# Reading an Acidic Helix: An Antibody Fv against PqqD

The target was pyrroloquinoline quinone biosynthesis peptide chaperone PqqD from *Deinococcus*, a small protein that helps present a precursor peptide during cofactor synthesis. The binder was an antibody Fv, with heavy chain HC and light chain LC. Nothing here was measured in a laboratory: structures and binding outcomes alike are computational predictions.

Target sequence: MSLHLYRGARLRYDRTREQHVLLRAEEVTELNATAFEILSLCDGRSDAAVVAELLTRYPQADPAELAADVAEFLAEAQASQWIQRTEGTP

Starting binder, HC then LC: VH: EVQLVESGPSLVKPSQTLSLTCSVTGDSITRGYWNWIRKFPGNKLEFMGYILGEEIIYYKPSLKSRISITRDTSKNQYFLQLNSVTAEDTATYYCARGINLNFPRGRYMDYWGQGTSVTVSS VL: DIQMTQTTSSLSASLGDGITISCRASQDISNYLNWYQQKPDGTVKLLIYYTSNLHSGVPSRFSGSGSGTDYSLTISNLEQEDIATYFCQQSYTRPYTFGGGTKLEIK

Here is the predicted structure of the unmutated complex.
């Protein structure tokens, strides 16, 4: 499964406020740094590839806990239409 | 206003299955974390598990072989089943909504049901 | 699992007093500590999340503090409605765990 931002959704960084946002359906949602980081990795890669990249960035993280946290984030993001999944691994 | 109400039998015989329902109003269970907690005689609280969305379920490891948490989104309800109960499962059972403060950590339960008392006895 | 200890199981205090309830974790939980109030009728409410953040509608006479393994709930200017049992709960790692509770009585 390939992860993408939901159709029409965009990530934006407001440098004046040092705040990340998701723009979708005329809604602005504030994102913490971790949420922004994961959404930025939803560029056509698989769930496993997101976890693998984060483990590279955070080598002291417990792999099982990080994978579980990412899975829960992506499930909520999909339910909120922040992301969508497509069949077919790149 | 979000409200949660537990319902189910107050008496269950040993070796049977305890089945409870949480009815939710004021919010949709299609999003967020929906938890089950129980309080034993003597005021000991135990977090039992949760359901998130359609596919993600967490069970406390000590209960994993006996517990099932499911939902019915058309009724905005979620459920607890606990198999093979014993007297040690006698408790007040609560459902509660969970919120993440700072993903991935910092979950707290902001609305609780009033609880339903369940006795396991012959 | 992370063990949460509330050494004091009950407290008795007068209206208008201040009290502090302690909670200790068996390992560092990095301020992922919540406080809940259970009234005598069984109703449970969130008071404080992430050590010191008051939940919406909670009176400012409630406050929380701590770090690492040691955390406290402080209630100032006690009122009759504060008769309850208070539970701490860690939200650092699953399974989330609760302290044994501290019952507050007003004499």

Residues are numbered sequentially along each chain.

The site posed a mixed chemical problem. One target helix displayed acidic side chains, among them E65, D69, E72 and E76. Beside it lay a greasier patch containing I38, L54, Y58 and L66, bordered by the polar loop residues N32 and T34. A binder had to answer negative charge and cover hydrophobic surface at once.

In the starting model, HC Y33 and Y50 hydrogen-bonded to target E72, while HC R107 and LC R94 formed salt bridges with the acidic helix. HC F103, in CDR-H3, reached T34, I38, D69 and F73. Each mutant below was built on the best design so far, called the template.

## HC L101H/F103L

What happened to predicted binding with HC L101H/F103L was that it went up. Both changes sat in CDR-H3. L101 had made no steady target contact; H101 gained a backbone hydrogen bond to T34. F103 had touched T34, I38, D69 and F73, whereas L103 settled against T34, I38, L54, Y58 and L66 as the pose shifted. Leucine's smaller, flexible side chain probably suited this hydrophobic patch, though the two changes were not separated. This mutant became the template.

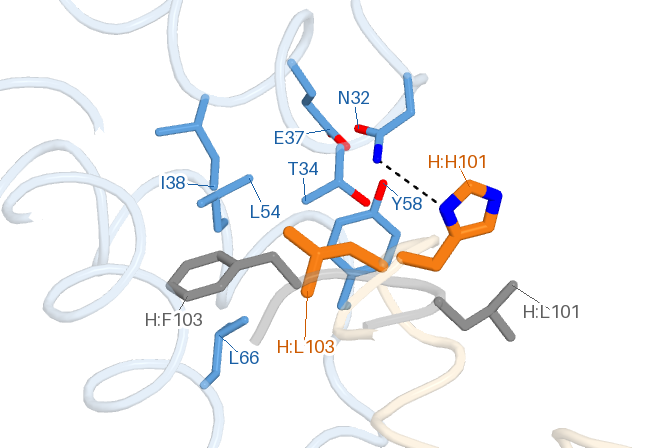
HC L101H and F103L near target N32, T34, E37, I38, L54, Y58 and L66, with old side chains gray, new ones orange, target residues blue, and the old binder laid onto the new pose. These views use one predicted model apiece and draw its polar contacts as dashes; some don't hold up in repeat predictions, and the text doesn't count them.

## HC L52I/I56L/N102T

Engineered into the template, HC L52I/I56L/N102T was predicted to loosen binding to the target. In CDR-H2, L52 had covered E72 and E76, but I52 kept only E72; I56 had touched E72 and A75, but L56 kept only E72. In CDR-H3, N102 gave up its backbone hydrogen bond to T34, and T102 made only marginal contact there. HC Y33 also lost its hydrogen bond to E72. The likely reason was this combined loss of contact, which cannot be assigned to one change. The template stayed as it was.

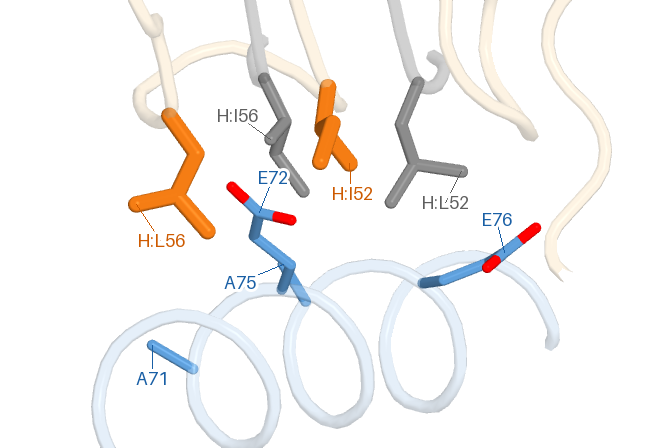
HC L52I and I56L beside target A71, E72, A75 and E76.

## HC Y50S/LC Y92L

Once HC Y50S/LC Y92L was introduced, the modelled interaction between binder and target weakened greatly. HC Y50, in CDR-H2, had both hydrogen-bonded to E72 and lain against it. LC Y92, in CDR-L3, had rested on D62. The mutant's pose was too uncertain for new contacts to be read. Serine is much smaller than tyrosine, so it probably could not cover E72 in the same way; what Y92L contributed remains unknown. The template was retained.

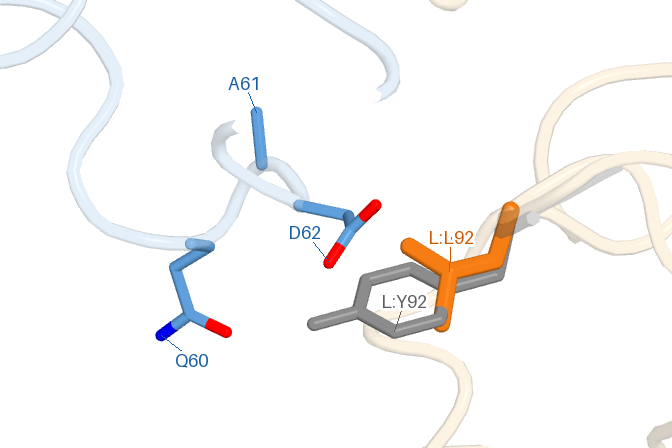
LC Y92L near target Q60, A61 and D62, with the variant laid onto the earlier design's pose.

## HC R31M/LC R94K

Benchmarked against the template, the HC R31M/LC R94K mutant was predicted to rank far lower for binding. HC R31, in CDR-H1, had lain against W82. LC R94 had held salt bridges with E65, D69 and E72, plus a backbone hydrogen bond to E65. No trustworthy placement emerged for either replacement. Lysine keeps arginine's positive charge but lacks its broad, multi-pronged head group, so it may have served three acids less well. The methionine change could equally have mattered. The template did not change.

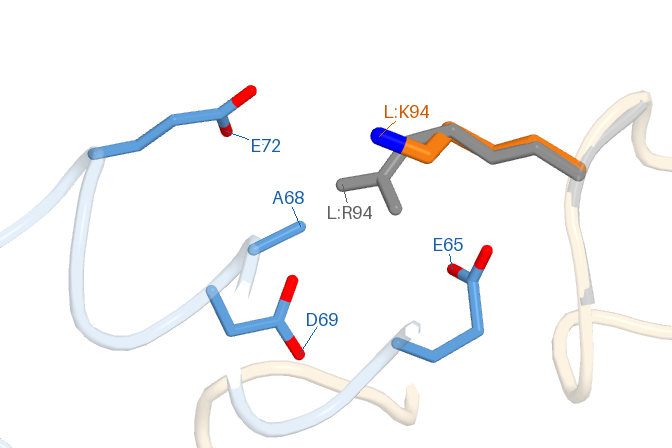
LC R94K near target E65, A68, D69 and E72, with the variant laid onto the earlier design's pose.

## HC L52N/R105G

If I had to sum up HC L52N/R105G in a word, it'd be, on the predictions, better. N52 touched E72 and E76 only lightly, where L52 had covered them. R105, in CDR-H3, had made no steady contact, but G105 gained a backbone hydrogen bond to D69. Against that, the backbone bonds from HC N102 and L103 to T34 disappeared, as did Y50's packing against E72. Glycine's flexibility may have let the loop approach D69, but the contacts do not fully explain the gain. This mutant became the template.

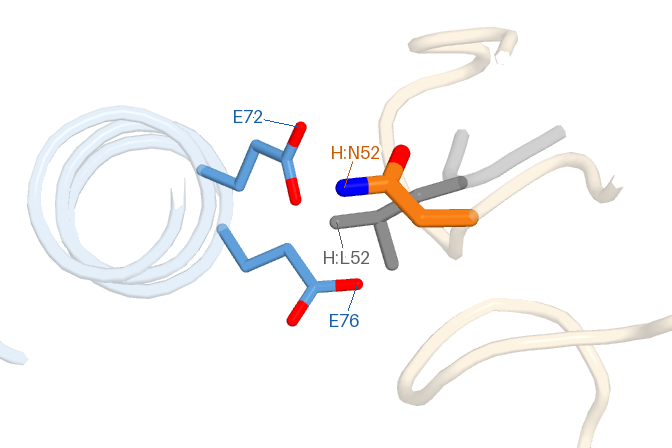
HC L52N beside target E72 and E76.

## HC L103Y/LC T93E

Model output for HC L103Y/LC T93E: severely impaired predicted binding to the target. L103 had filled a patch formed by T34, E37, I38, L54 and Y58. LC T93, in CDR-L3, had rested against D62 and E65. Neither new side chain could be placed with confidence. Glutamate probably brought unwelcome negative charge towards two acids, while tyrosine added bulk and polarity at the other site; the pair cannot be untangled. The template was kept.

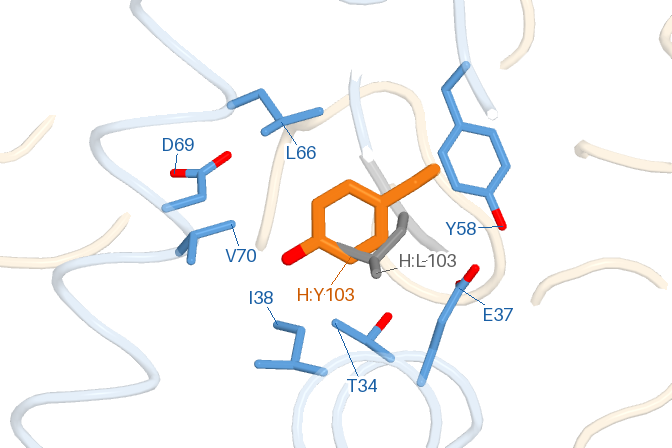
HC L103Y near target T34, E37, I38, Y58, L66, D69 and V70.

## HC I56V/G106D

What happened to predicted binding with HC I56V/G106D was that it went down sharply. I56 had rested on E72, and G106, in CDR-H3, had only grazed D69. The model gave no dependable position for V56 or D106. Placing an aspartate beside D69 probably invited charge repulsion. Valine is only slightly smaller than isoleucine, yet its share of the loss cannot be ruled out. The template carried on unchanged.

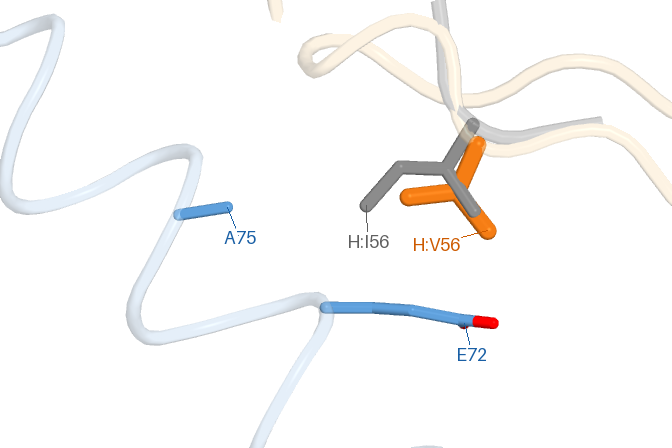
HC I56V beside target E72 and A75, with the variant laid onto the earlier design's pose.

## HC L103F/LC R94K

Engineered into the template, HC L103F/LC R94K was predicted to loosen binding to the target. F103 still covered T34, I38, L54 and Y58, added L66, and gained a backbone hydrogen bond to T34. LC R94 had bridged E65 and E72; K94 bridged only E65. The pose shifted, and HC Y33 exchanged its hydrogen bond to E72 for one to D69, while Y50 lost its own bond to E72. The weakened hold on E72 probably outweighed the contacts gained around F103. The template stood.

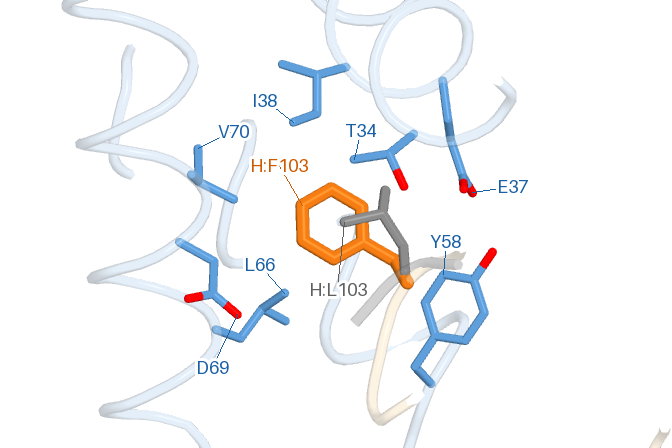
HC L103F near target T34, E37, I38, Y58, L66, D69 and V70.

## HC N102T/LC R94S

Once HC N102T/LC R94S was introduced, the modelled interaction between binder and target weakened greatly. N102 had only brushed T34, and T102 made no steady contact. LC R94's salt bridges with E65 and E72 gave way to a single hydrogen bond from S94 to E65. In the shifted pose, HC Y33 and Y50 both lost their hydrogen bonds to E72. Removing a positive charge from an acidic surface was the likeliest problem, though N102T came along with it. The template was unchanged.

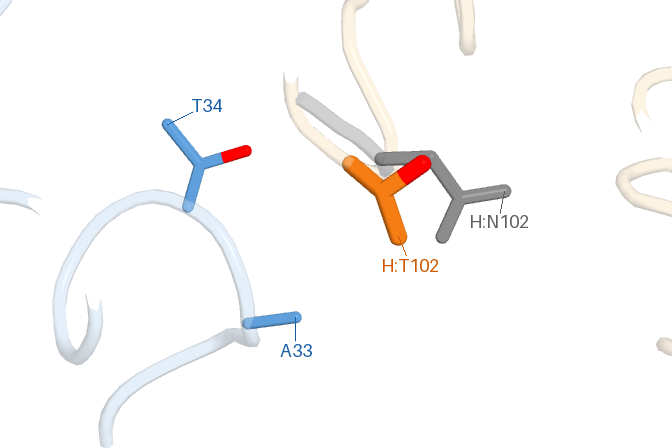
HC N102T beside target A33 and T34.

## HC E54A/P104R

Benchmarked against the template, the HC E54A/P104R mutant was predicted to rank far higher for binding. In CDR-H2, E54 had touched A75, E76 and A79; A54 kept A75 and E76. In CDR-H3, P104 had covered Y58, A61 and L66, while R104 moved to A33. Nearby, N52's side chain gained a hydrogen bond to the backbone of E72, and Y50 again lay against E72. Removing a glutamate that sat against E76 probably relieved repulsion, but P104R arrived at the same time. This mutant became the template.

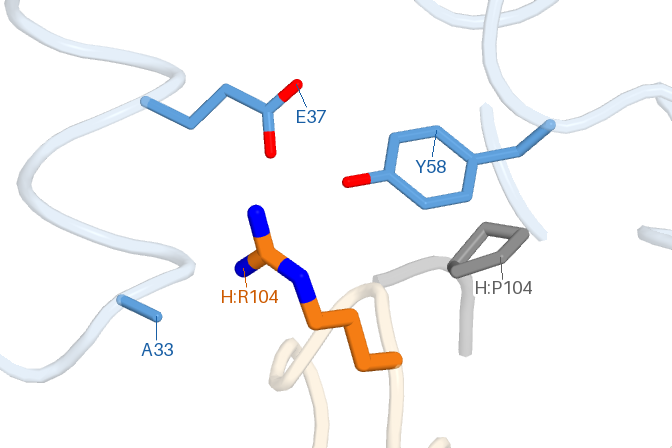
HC P104R near target A33, E37 and Y58, with the old binder laid onto the new pose.

## HC N52K/LC Y32S

If I had to sum up HC N52K/LC Y32S in a word, it'd be, on the predictions, much worse. K52 formed salt bridges with D69 and E72, and HC R31 gained one with E76. Yet N52's bond to the backbone of E72 was gone, HC Y33 swapped E72 for D69, and LC Y32, in CDR-L1, gave up Q60 and A61 when it became serine. New salt bridges perhaps failed to repay the contacts lost as the pose shifted. The template remained in place.

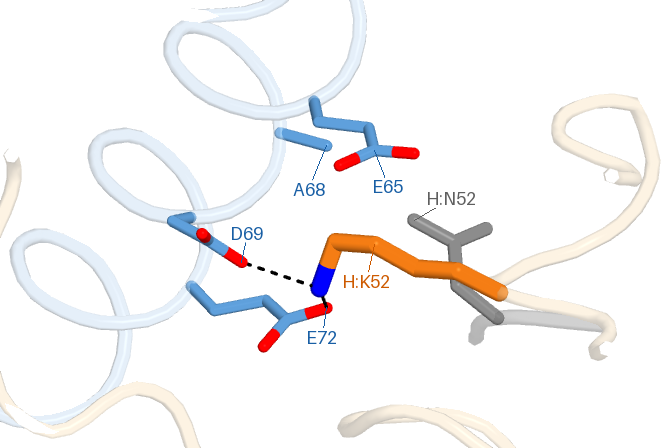
HC N52K near target E65, A68, D69 and E72, with the old binder laid onto the new pose.

## HC N52L/R104P/LC P95T

Model output for HC N52L/R104P/LC P95T: improved predicted binding to the target. Two changes restored starting residues. L52 covered E72 and E76, and P104 left A33 for Y58 and Q60. HC N100 gained backbone hydrogen bonds to N32 and T34. LC residue 95 made no steady contact before or after. Some contacts were lost, including R107's with E65. The larger hydrophobic surface of L52 may have helped, but the three changes were not isolated. This mutant became the template.

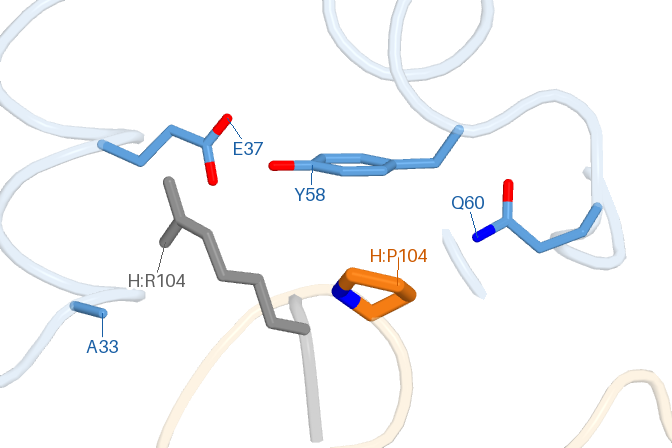
HC R104P near target A33, E37, Y58 and Q60.

## HC Y50F/P104H

What happened to predicted binding with HC Y50F/P104H was that it went down. F50 lost the hydrogen bond to E72 and made only faint contact with it. H104 hydrogen-bonded to E37 and Y58 and lay against A33 and T34, but backbone bonds from HC G53 and A54 to E76 vanished. Phenylalanine is tyrosine without the hydroxyl, so the missing polar group probably mattered, with P104H a possible contributor. The template was kept.

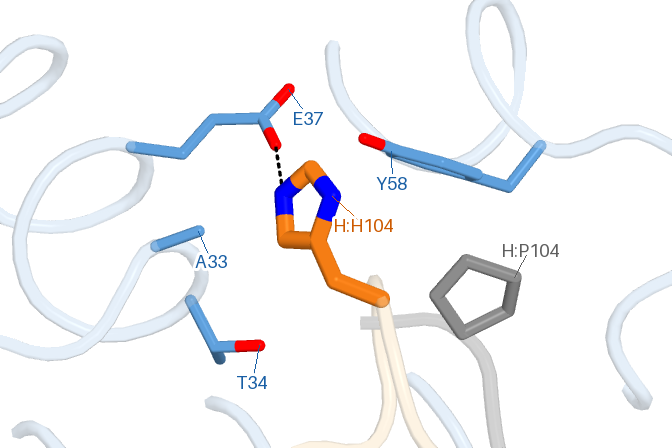
HC P104H near target A33, T34, E37 and Y58, with the old binder laid onto the new pose.

## HC Y50Q/L52Y

Engineered into the template, HC Y50Q/L52Y was predicted to loosen binding to the target greatly. Y50 had bonded to E72 and lain against it, beside L52's cover of E72 and E76. The mutant's interface could not be modelled reliably. Glutamine is polar but has no aromatic ring, so it probably replaced only part of what tyrosine supplied; the bulkier Y52 may also have disturbed the fit. The template held.

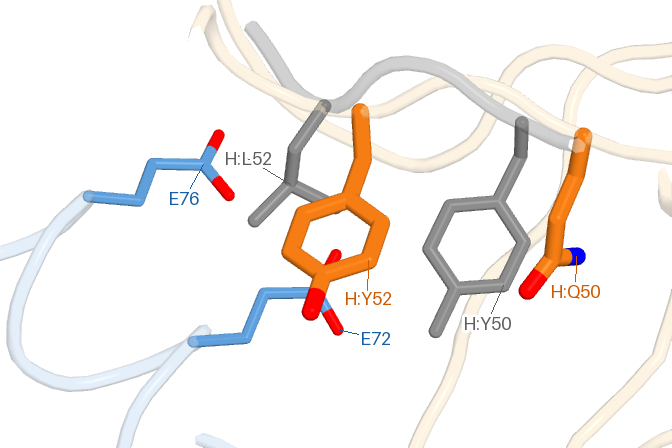
HC Y50Q and L52Y beside target E72 and E76.

## HC Y50S/L103I/LC R94N

Once HC Y50S/L103I/LC R94N was introduced, the modelled interaction between binder and target weakened greatly. The template's Y50 had engaged E72, its L103 had covered I38, L54, Y58, L66 and D69, and its LC R94 had bridged E65. No replacement could be positioned confidently. Losing both tyrosine and arginine probably stripped away much of the answer to the acidic helix; the effect of L103I cannot be singled out. The template survived as the final design.

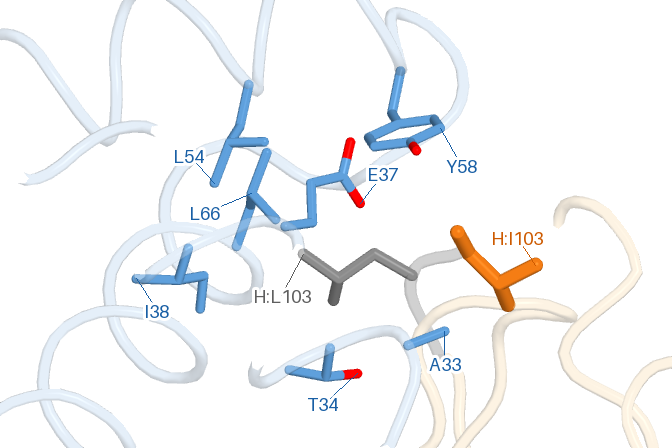
HC L103I near target A33, T34, E37, I38, L54, Y58 and L66, with the variant laid onto the earlier design's pose.

## The final design

The best design was the HC N52L/R104P/LC P95T mutant, predicted to bind far better than the start. Relative to that start, it carried HC E54A, L101H, F103L and R105G, plus LC P95T.

Final binder, HC then LC: VH: EVQLVESGPSLVKPSQTLSLTCSVTGDSITRGYWNWIRKFPGNKLEFMGYILGAEIIYYKPSLKSRISITRDTSKNQYFLQLNSVTAEDTATYYCARGINHNLPGGRYMDYWGQGTSVTVSS VL: DIQMTQTTSSLSASLGDGITISCRASQDISNYLNWYQQKPDGTVKLLIYYTSNLHSGVPSRFSGSGSGTDYSLTISNLEQEDIATYFCQQSYTRTYTFGGGTKLEIK

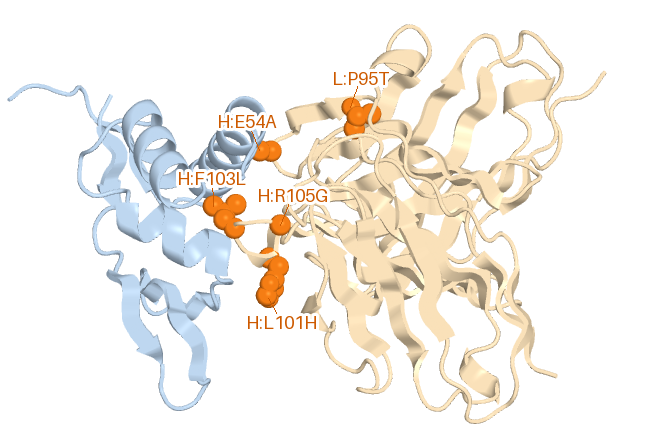
The whole final complex, with the target pale blue, the binder pale orange, and side chains that differ from the start shown as orange spheres.

## What this target wants from a binder

The predictions favor tyrosine at HC 50, where it can both hydrogen-bond to E72 and lie against it. Serine, phenylalanine and glutamine all fared worse, though always alongside other changes. HC Y33 engaged E72 similarly but was never changed itself.

They also favor arginine at LC 94, facing E65 and its acidic neighbors. Lysine, serine and asparagine came with losses, again never alone. HC R107 bridged D69 and E72 in the final model, but its replacement was not tested.

At HC 103, leucine is the favored hydrophobic side chain for the patch around I38, L54, Y58 and L66. Phenylalanine, tyrosine and isoleucine appeared only in weaker mutants, each time with a partner change. Asparagine at HC 102 likewise outlasted threonine.

HC 52 and 104 teach caution. Swapping L52 for asparagine, and later swapping it back, both accompanied gains; so did replacing P104 with arginine and then restoring it. Context, or the accompanying changes, must have mattered.

Finally, the predictions advise against adding acids near this surface. LC T93E and HC G106D each accompanied a large loss, while removing the glutamate at HC 54 accompanied a large gain. None was tested alone, but all three fit the same simple idea: an acidic helix is best met with positive charge, neutral hydrogen-bonding groups and well-fitted hydrophobic cover.